# Editing a minibinder against an ANR family transcriptional regulator

The starting design was a helical, 65-residue minibinder against an ANR family transcriptional regulator from Enterobacterales.

Target sequence: MSNLYYEEANHAVEMERQCHKVAEYAWTRAAQYAKNPKNKAYALGRALLNSKRHSLDERYWLLKLEGQRLHAEQKQKKAIADALQAYLCEEKVS

Starting design: MSSSEVLARLARSFREALRAAGSSSRAIDRAAVRFFRRATPRQAAVLYEIFREAMRRSDERRDSQ

Backbone model:
């Protein structure tokens, strides 16, 4: 059926709005259905574009999460230090 | 709940959702979107490996038919 490519491509376009990684796989599947070389090249190009966009989004989020993680670690270190100091003060009093 | 416990529960839930989606690539994609949209990059890395395996199995079933 000649419409399998267009059905999968339309689905892949929908996935682009929701998740670049899923869209990459959807375009890769669309390319498998493409009988027209231009459609196949287009779908593979879209798959690559979504792969690159996902990688950029992932790098941005990993950098943001690393900053959040470092902040949480400093809070945890302070909490442990405060607890140890309180324990040592209680030991001296008793 | 610890970060590793959250990740383990997320991974189990994802595998269950993918199993429920069956062999339909569109159903697998839609299930994956629900999880990836809410996942941190660290969580998404784990979910991606599970998603890749599910897509590989779906491709194998389609190719054998």
């Amino acid at each position: 059926m000649s419409n399998l490519y267009y059905e999968e491509a339309n689905h892949a376009v929908e996935m682009e709005r929701q998740c670049h990684k899923v869209a990459e796989y959807a375009w890769t599947r669309a390319a498998q259905y493409a009988k027209n070389p231009k459609n196949k090249a287009y779908a593979l190009g879209r798959a690559l574009l979504n792969s690159k966009r996902h990688s950029l989004d992932e790098r941005y989020w990993l950098l943001k999460l690393e900053g959040q993680r470092l902040h949480a670690e400093q809070k945890q270190k302070k909490a442990i230090a405060d607890a140890l100091q309180a324990y040592l003060c209680e030991e001296k009093v008793s | 709940m610890s970060s590793s416990e959250v990740l383990a529960r997320l991974a189990r839930s994802f595998r269950e959702a993918l199993r429920a989606a069956g062999s339909s690539s569109r159903a697998i994609d839609r299930a994956a979107v629900r999880f990836f949209r809410r996942a941190t990059p660290r969580q998404a890395a784990v979910l991606y490996e599970i998603f890749r395996e599910a897509m590989r199995r779906s491709d194998e079933r389609r190719d054998s038919q």

The binder met a largely helical surface with its second and third helices. On helix 2, R26 formed salt bridges with target E7 and E8, D29 paired with target R29 and H11, and V33 and F36 covered target V22. On helix 3, P41 rested on target W61 and L62, Y48 on target K21, and F51 on target V22 and Y25.

All structures and binding outcomes here were computed, not measured. Edited positions belong to the binder, and the parent sequence means the best design up to that point.

## 1. Positions 33 and 37

For V to L at position 33 with R to N at position 37, the model expected binding to fall. V33 had packed against target Q18 and V22, while R37 grazed target Q18. The mutant had no reliable pose. Leucine may have crowded the site, but the edits were not separated.

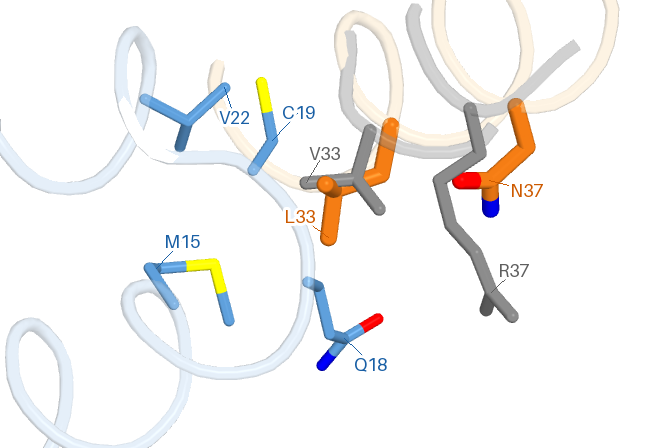
V to L at 33 and R to N at 37 near target Q18 and V22, with old side chains gray, new ones orange and target residues blue. Each close-up shows one of several predicted models, with close polar atoms joined by dashes; the description keeps to bonds found in a majority of the models.

## 2. Position 51

Against the parent sequence, F to M at position 51 likely won on predicted binding. Methionine kept the contact with target Y25 but lost target V22. Binder Y48 gained a hydrogen bond to target E58, and binder M55 reached target Y25, so a flexible side chain may have let its neighbors settle. The edit was carried forward.

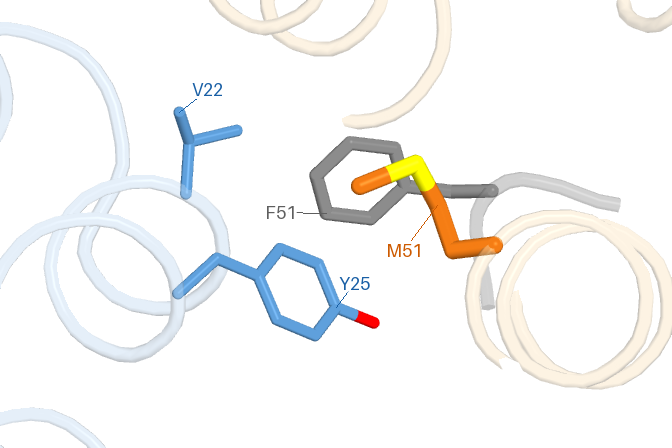
F to M at 51 beside target V22 and Y25.

## 3. Positions 28, 48 and 51

Taken together, I to Y at position 28, Y to E at position 48 and M back to F at position 51 appeared to favor predicted binding strongly. Y48 had packed on target K21 and hydrogen-bonded to target H54 and E58. E48 instead formed a salt bridge with target K21 and a hydrogen bond to target Y25, despite lying near the like-charged target E24.

Position 28 made no lasting contact either way, and position 51 stayed on target Y25. The new charge pair was a plausible cause, though not isolated. All three edits were kept.

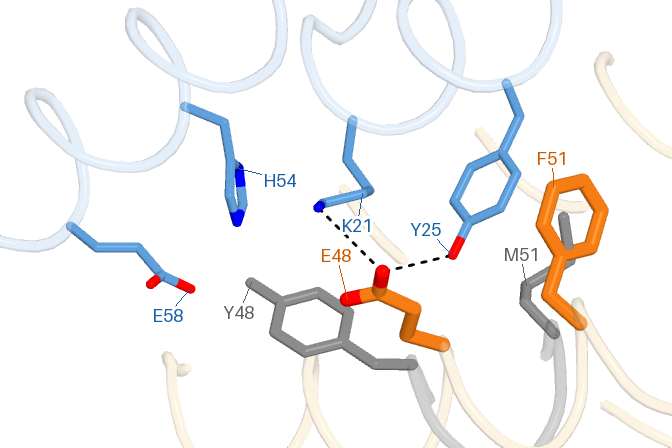
Y to E at 48 and M to F at 51, with target K21, Y25, H54 and E58.

## 4. Positions 25 and 44

For S to P at position 25 with A to T at position 44, the model expected binding to rise. Proline lay against target R29 as serine had, and threonine only brushed target H54 and E58. Elsewhere, binder R30 reached target H11, and binder R37 hydrogen-bonded to the backbone of target Q18. The benefit may have come from a subtle reseating of helix 2. This mutant became the parent sequence.

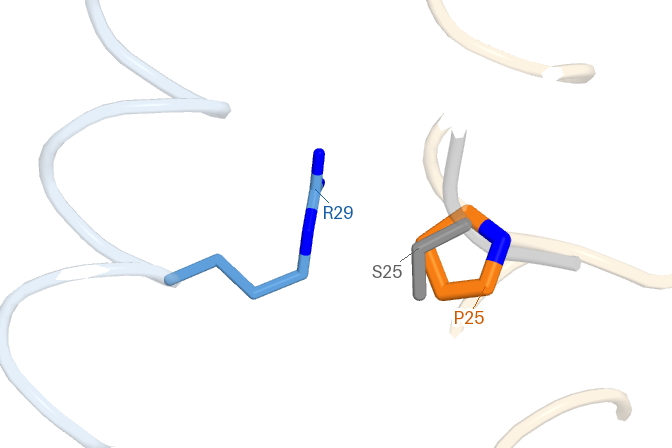
S to P at 25 beside target R29.

## 5. Positions 30 and 52

Against the parent sequence, R to L at position 30 with R to Y at position 52 likely lost heavily on predicted binding. Position 30 traded target H11 for target M15. R52 had packed against and hydrogen-bonded to target Y25, whereas tyrosine found no stable partner. Either arginine's long, polar reach may have been missed.

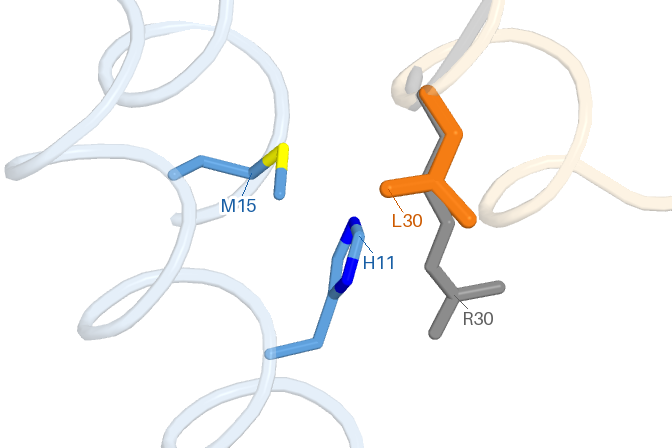
R to L at 30 near target H11 and M15.

## 6. Positions 30 and 32

As a pair, R to N at position 30 and A to I at position 32 appeared to disfavor predicted binding strongly. R30 had lain on target H11, and A32 had skimmed target V22. No dependable pose emerged, perhaps because asparagine was too short or isoleucine too bulky.

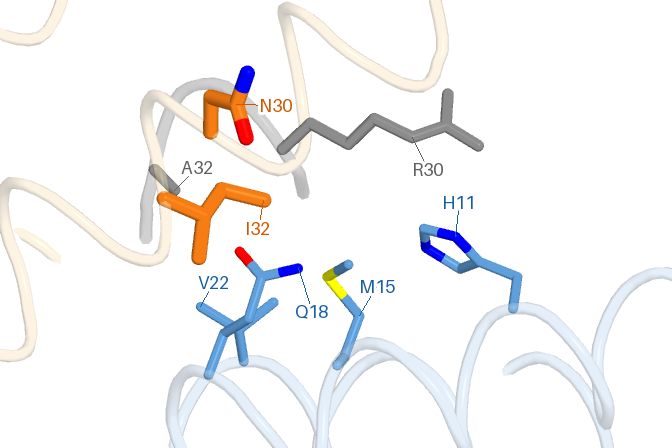
R to N at 30 and A to I at 32, overlaid on the parent's pose near target H11 and V22.

## 7. Positions 26 and 41

For R to K at position 26 with P to F at position 41, the model expected binding to fall. Lysine retained the charge and touched target H11, but lost both salt bridges to target E7 and E8. Phenylalanine met the same partners as proline, target E58, W61 and L62. Neither edit could be blamed alone.

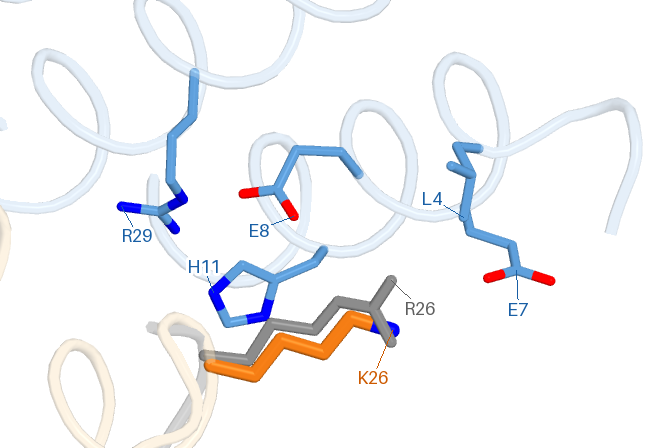
R to K at 26 near target E7, E8 and H11.

## 8. Positions 32 and 62

Against the parent sequence, A to F at position 32 with R to A at position 62 likely lost by a wide margin on predicted binding. The original residues had only grazed target V22 and Y33, respectively, yet the mutant could not be placed confidently. A second poor result with a larger residue at 32 suggested little room there.

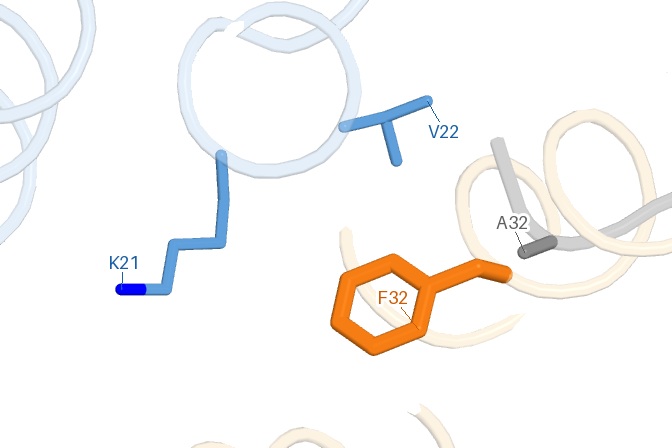
A to F at 32 near target K21 and V22.

## 9. Position 25

Taken on its own, P to A at position 25 appeared neutral for predicted binding. Alanine still packed on target R29, although binder R37 lost its hydrogen bond to target Q18. Neither that bond nor the proline ring seemed essential. The parent sequence stayed.

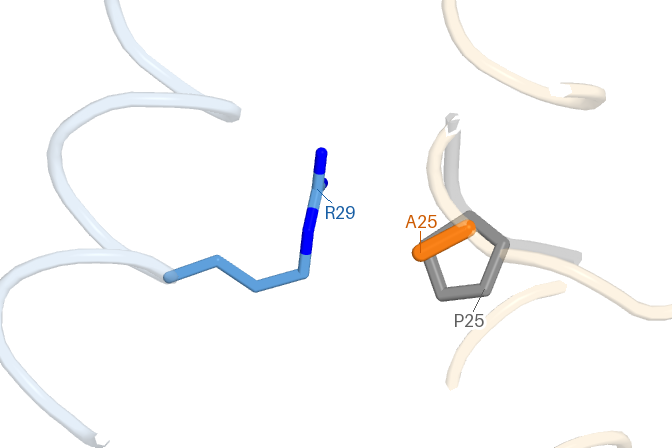
P to A at 25 beside target R29.

## 10. Positions 33 and 48

For V to S at position 33 with E to F at position 48, the model expected binding to fall sharply. Serine removed nonpolar bulk from beside target Q18 and V22, and phenylalanine could not reproduce the polar bonds to target K21 and Y25. Either change might explain the lack of a credible pose.

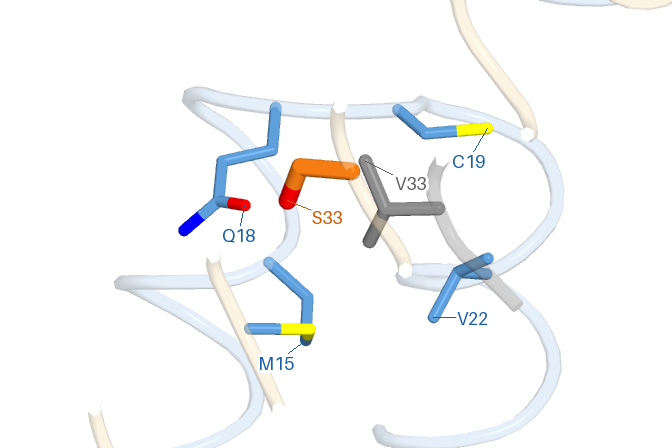
V to S at 33, overlaid on the parent's pose near target Q18 and V22.

## 11. Positions 14, 29 and 48

Against the parent sequence, F to R at position 14, D to E at position 29 and E to K at position 48 likely lost badly on predicted binding. The pose became uncertain. Glutamate lengthened an acid fitted among target H11, M15, V22 and R29, and lysine put a positive charge where target K21 had met a negative one. F14, on helix 1, had no consistent target contact but may have supported the fold.

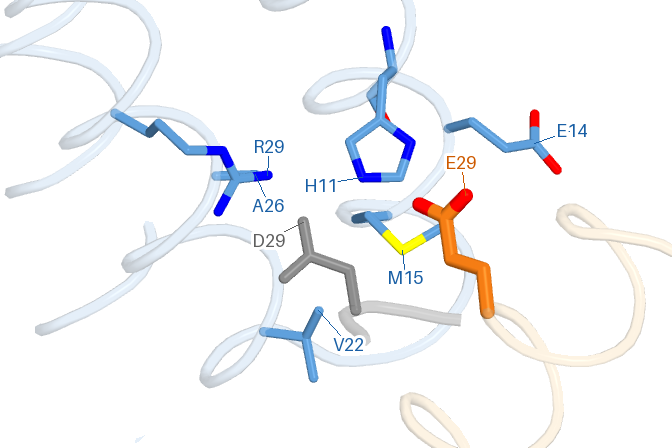
D to E at 29, overlaid on the parent's pose near target H11, M15, V22 and R29.

## 12. Position 25

Taken on its own, P to E at position 25 appeared to disfavor predicted binding. Glutamate added a salt bridge to target R29 and a hydrogen bond to target Y33. However, binder R26 and R30 lost packing on target E8 and H11, respectively. The new bonds may have come at the cost of helix 2's fit.

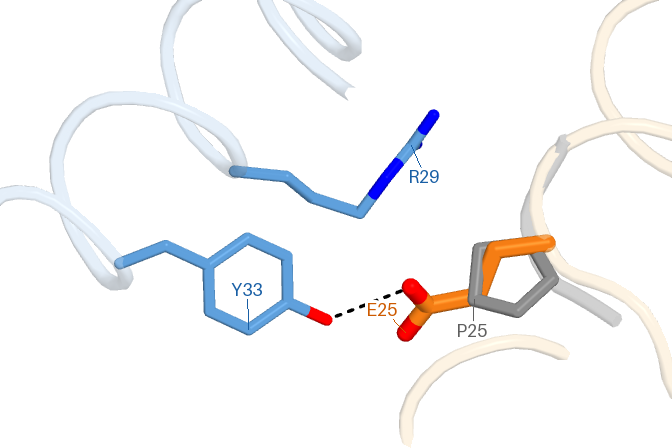
P to E at 25 with target R29 and Y33.

## 13. Positions 29, 33 and 48

For D to N at position 29, V to S at position 33 and E to N at position 48, the model expected binding to drop steeply. The edits removed the charges facing target R29 and K21 and shrank the side chain on target V22. No trustworthy pose remained to distinguish their effects.

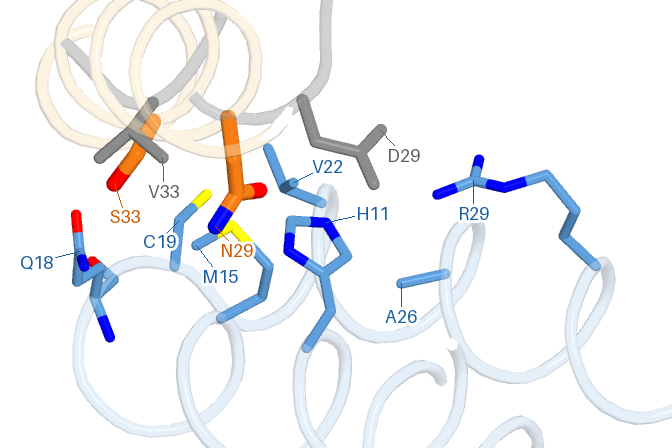
D to N at 29 and V to S at 33, overlaid on the parent's pose near target H11, V22 and R29.

## 14. Positions 36 and 51

Against the parent sequence, F to Y at position 36 with F to W at position 51 likely lost by a large margin on predicted binding. Tyrosine kept target K21 and V22 and added a hydrogen bond to target Y25, which tryptophan also touched. But binder E48 lost its packing on that ring, and binder R52 lost both packing and its hydrogen bond. The larger aromatics probably crowded them out.

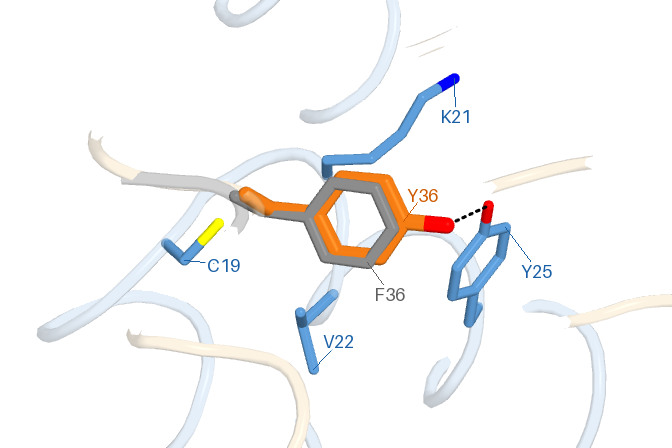
F to Y at 36 near target K21, V22 and Y25.

## 15. Positions 25, 29 and 48

In combination, P to S at position 25, D to S at position 29 and E to Y at position 48 appeared to disfavor predicted binding greatly. Binder S25 and S29 hydrogen-bonded to target R29 and H11, respectively, and Y48 packed on target K21 and Y25. The salt bridges to target R29, K21 and E7 were gone, and neutral contacts seemed a poor substitute.

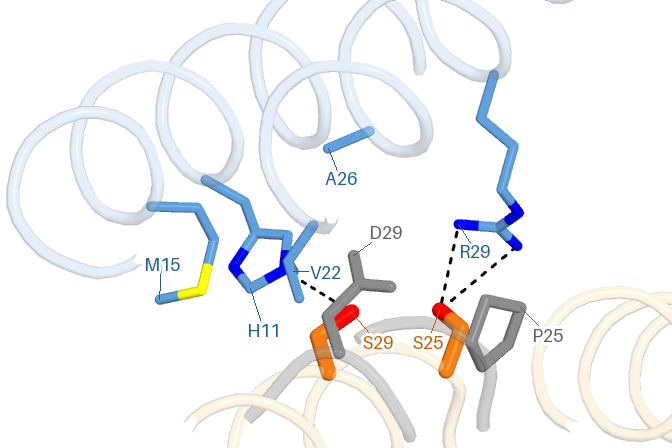
D to S at 29 and P to S at 25 near target H11 and R29.

## 16. Position 26

For R to N at position 26, the model expected binding to hold. Asparagine gave up the salt bridges to target E7 and E8, but stayed on target H11 and hydrogen-bonded to target E8 and R29. Those bonds may have compensated, so lost salt bridges alone need not explain the earlier lysine mutant. The edit was not adopted.

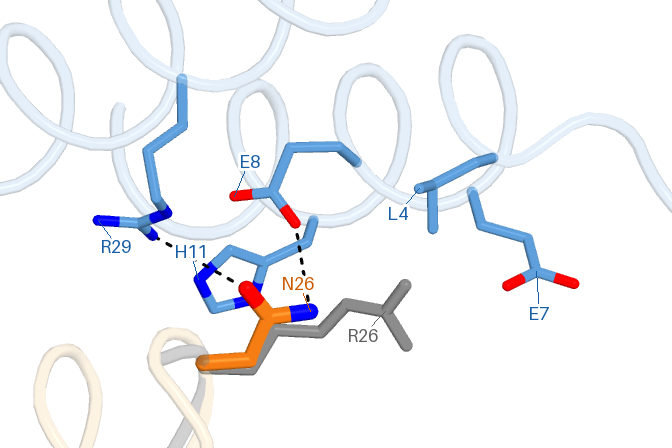
R to N at 26 near target E7, E8, H11 and R29.

## 17. Positions 40 and 62

Against the parent sequence, T to V at position 40 with R to I at position 62 likely tied on predicted binding. Loop position 40 moved from target W61 to L62, and position 62 lost its faint contact with target Y33. Binder T44 gained a hydrogen bond to target E58, while helix 2 shed some packing. The parent sequence stayed.

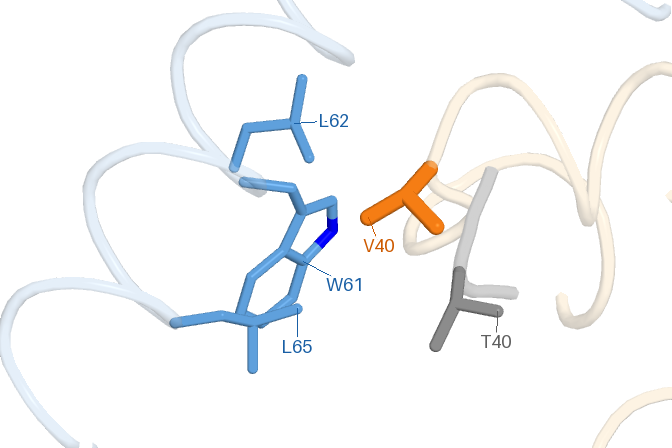
T to V at 40 near target W61 and L62.

## What the predictions favored

The best design was mutant 4, with a confidently modelled interface and far better predicted binding than the start. It carried S to P at position 25, I to Y at position 28, A to T at position 44 and Y to E at position 48.

Final design: MSSSEVLARLARSFREALRAAGSSPRAYDRAAVRFFRRATPRQTAVLEEIFREAMRRSDERRDSQ

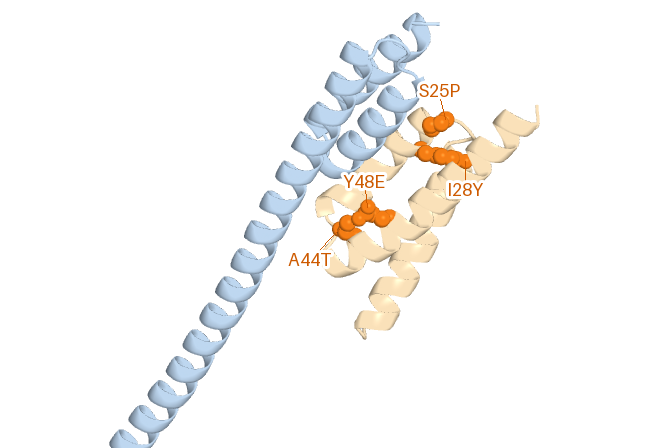
The final complex, with the target pale blue, the binder pale orange and side chains that differ from the start as orange spheres.

The predictions favored two acids on the binder: D29 facing target R29 and H11, and E48 facing target K21 and Y25. Between them, they favored compact nonpolar packing on target V22 from binder V33 and F36, with a small residue at 32. Binder R30 on target H11, R52 on target Y25 and P41 on target W61 and L62 completed the interface. Most of these preferences were inferred from combined edits.

There was latitude for proline or alanine at 25 and arginine or asparagine at 26, and both phenylalanine and methionine featured in improved designs at 51. The predictions argued against removing the two acids, adding bulk near target V22 or Y25, and placing glutamate at binder position 25, even with its extra salt bridge.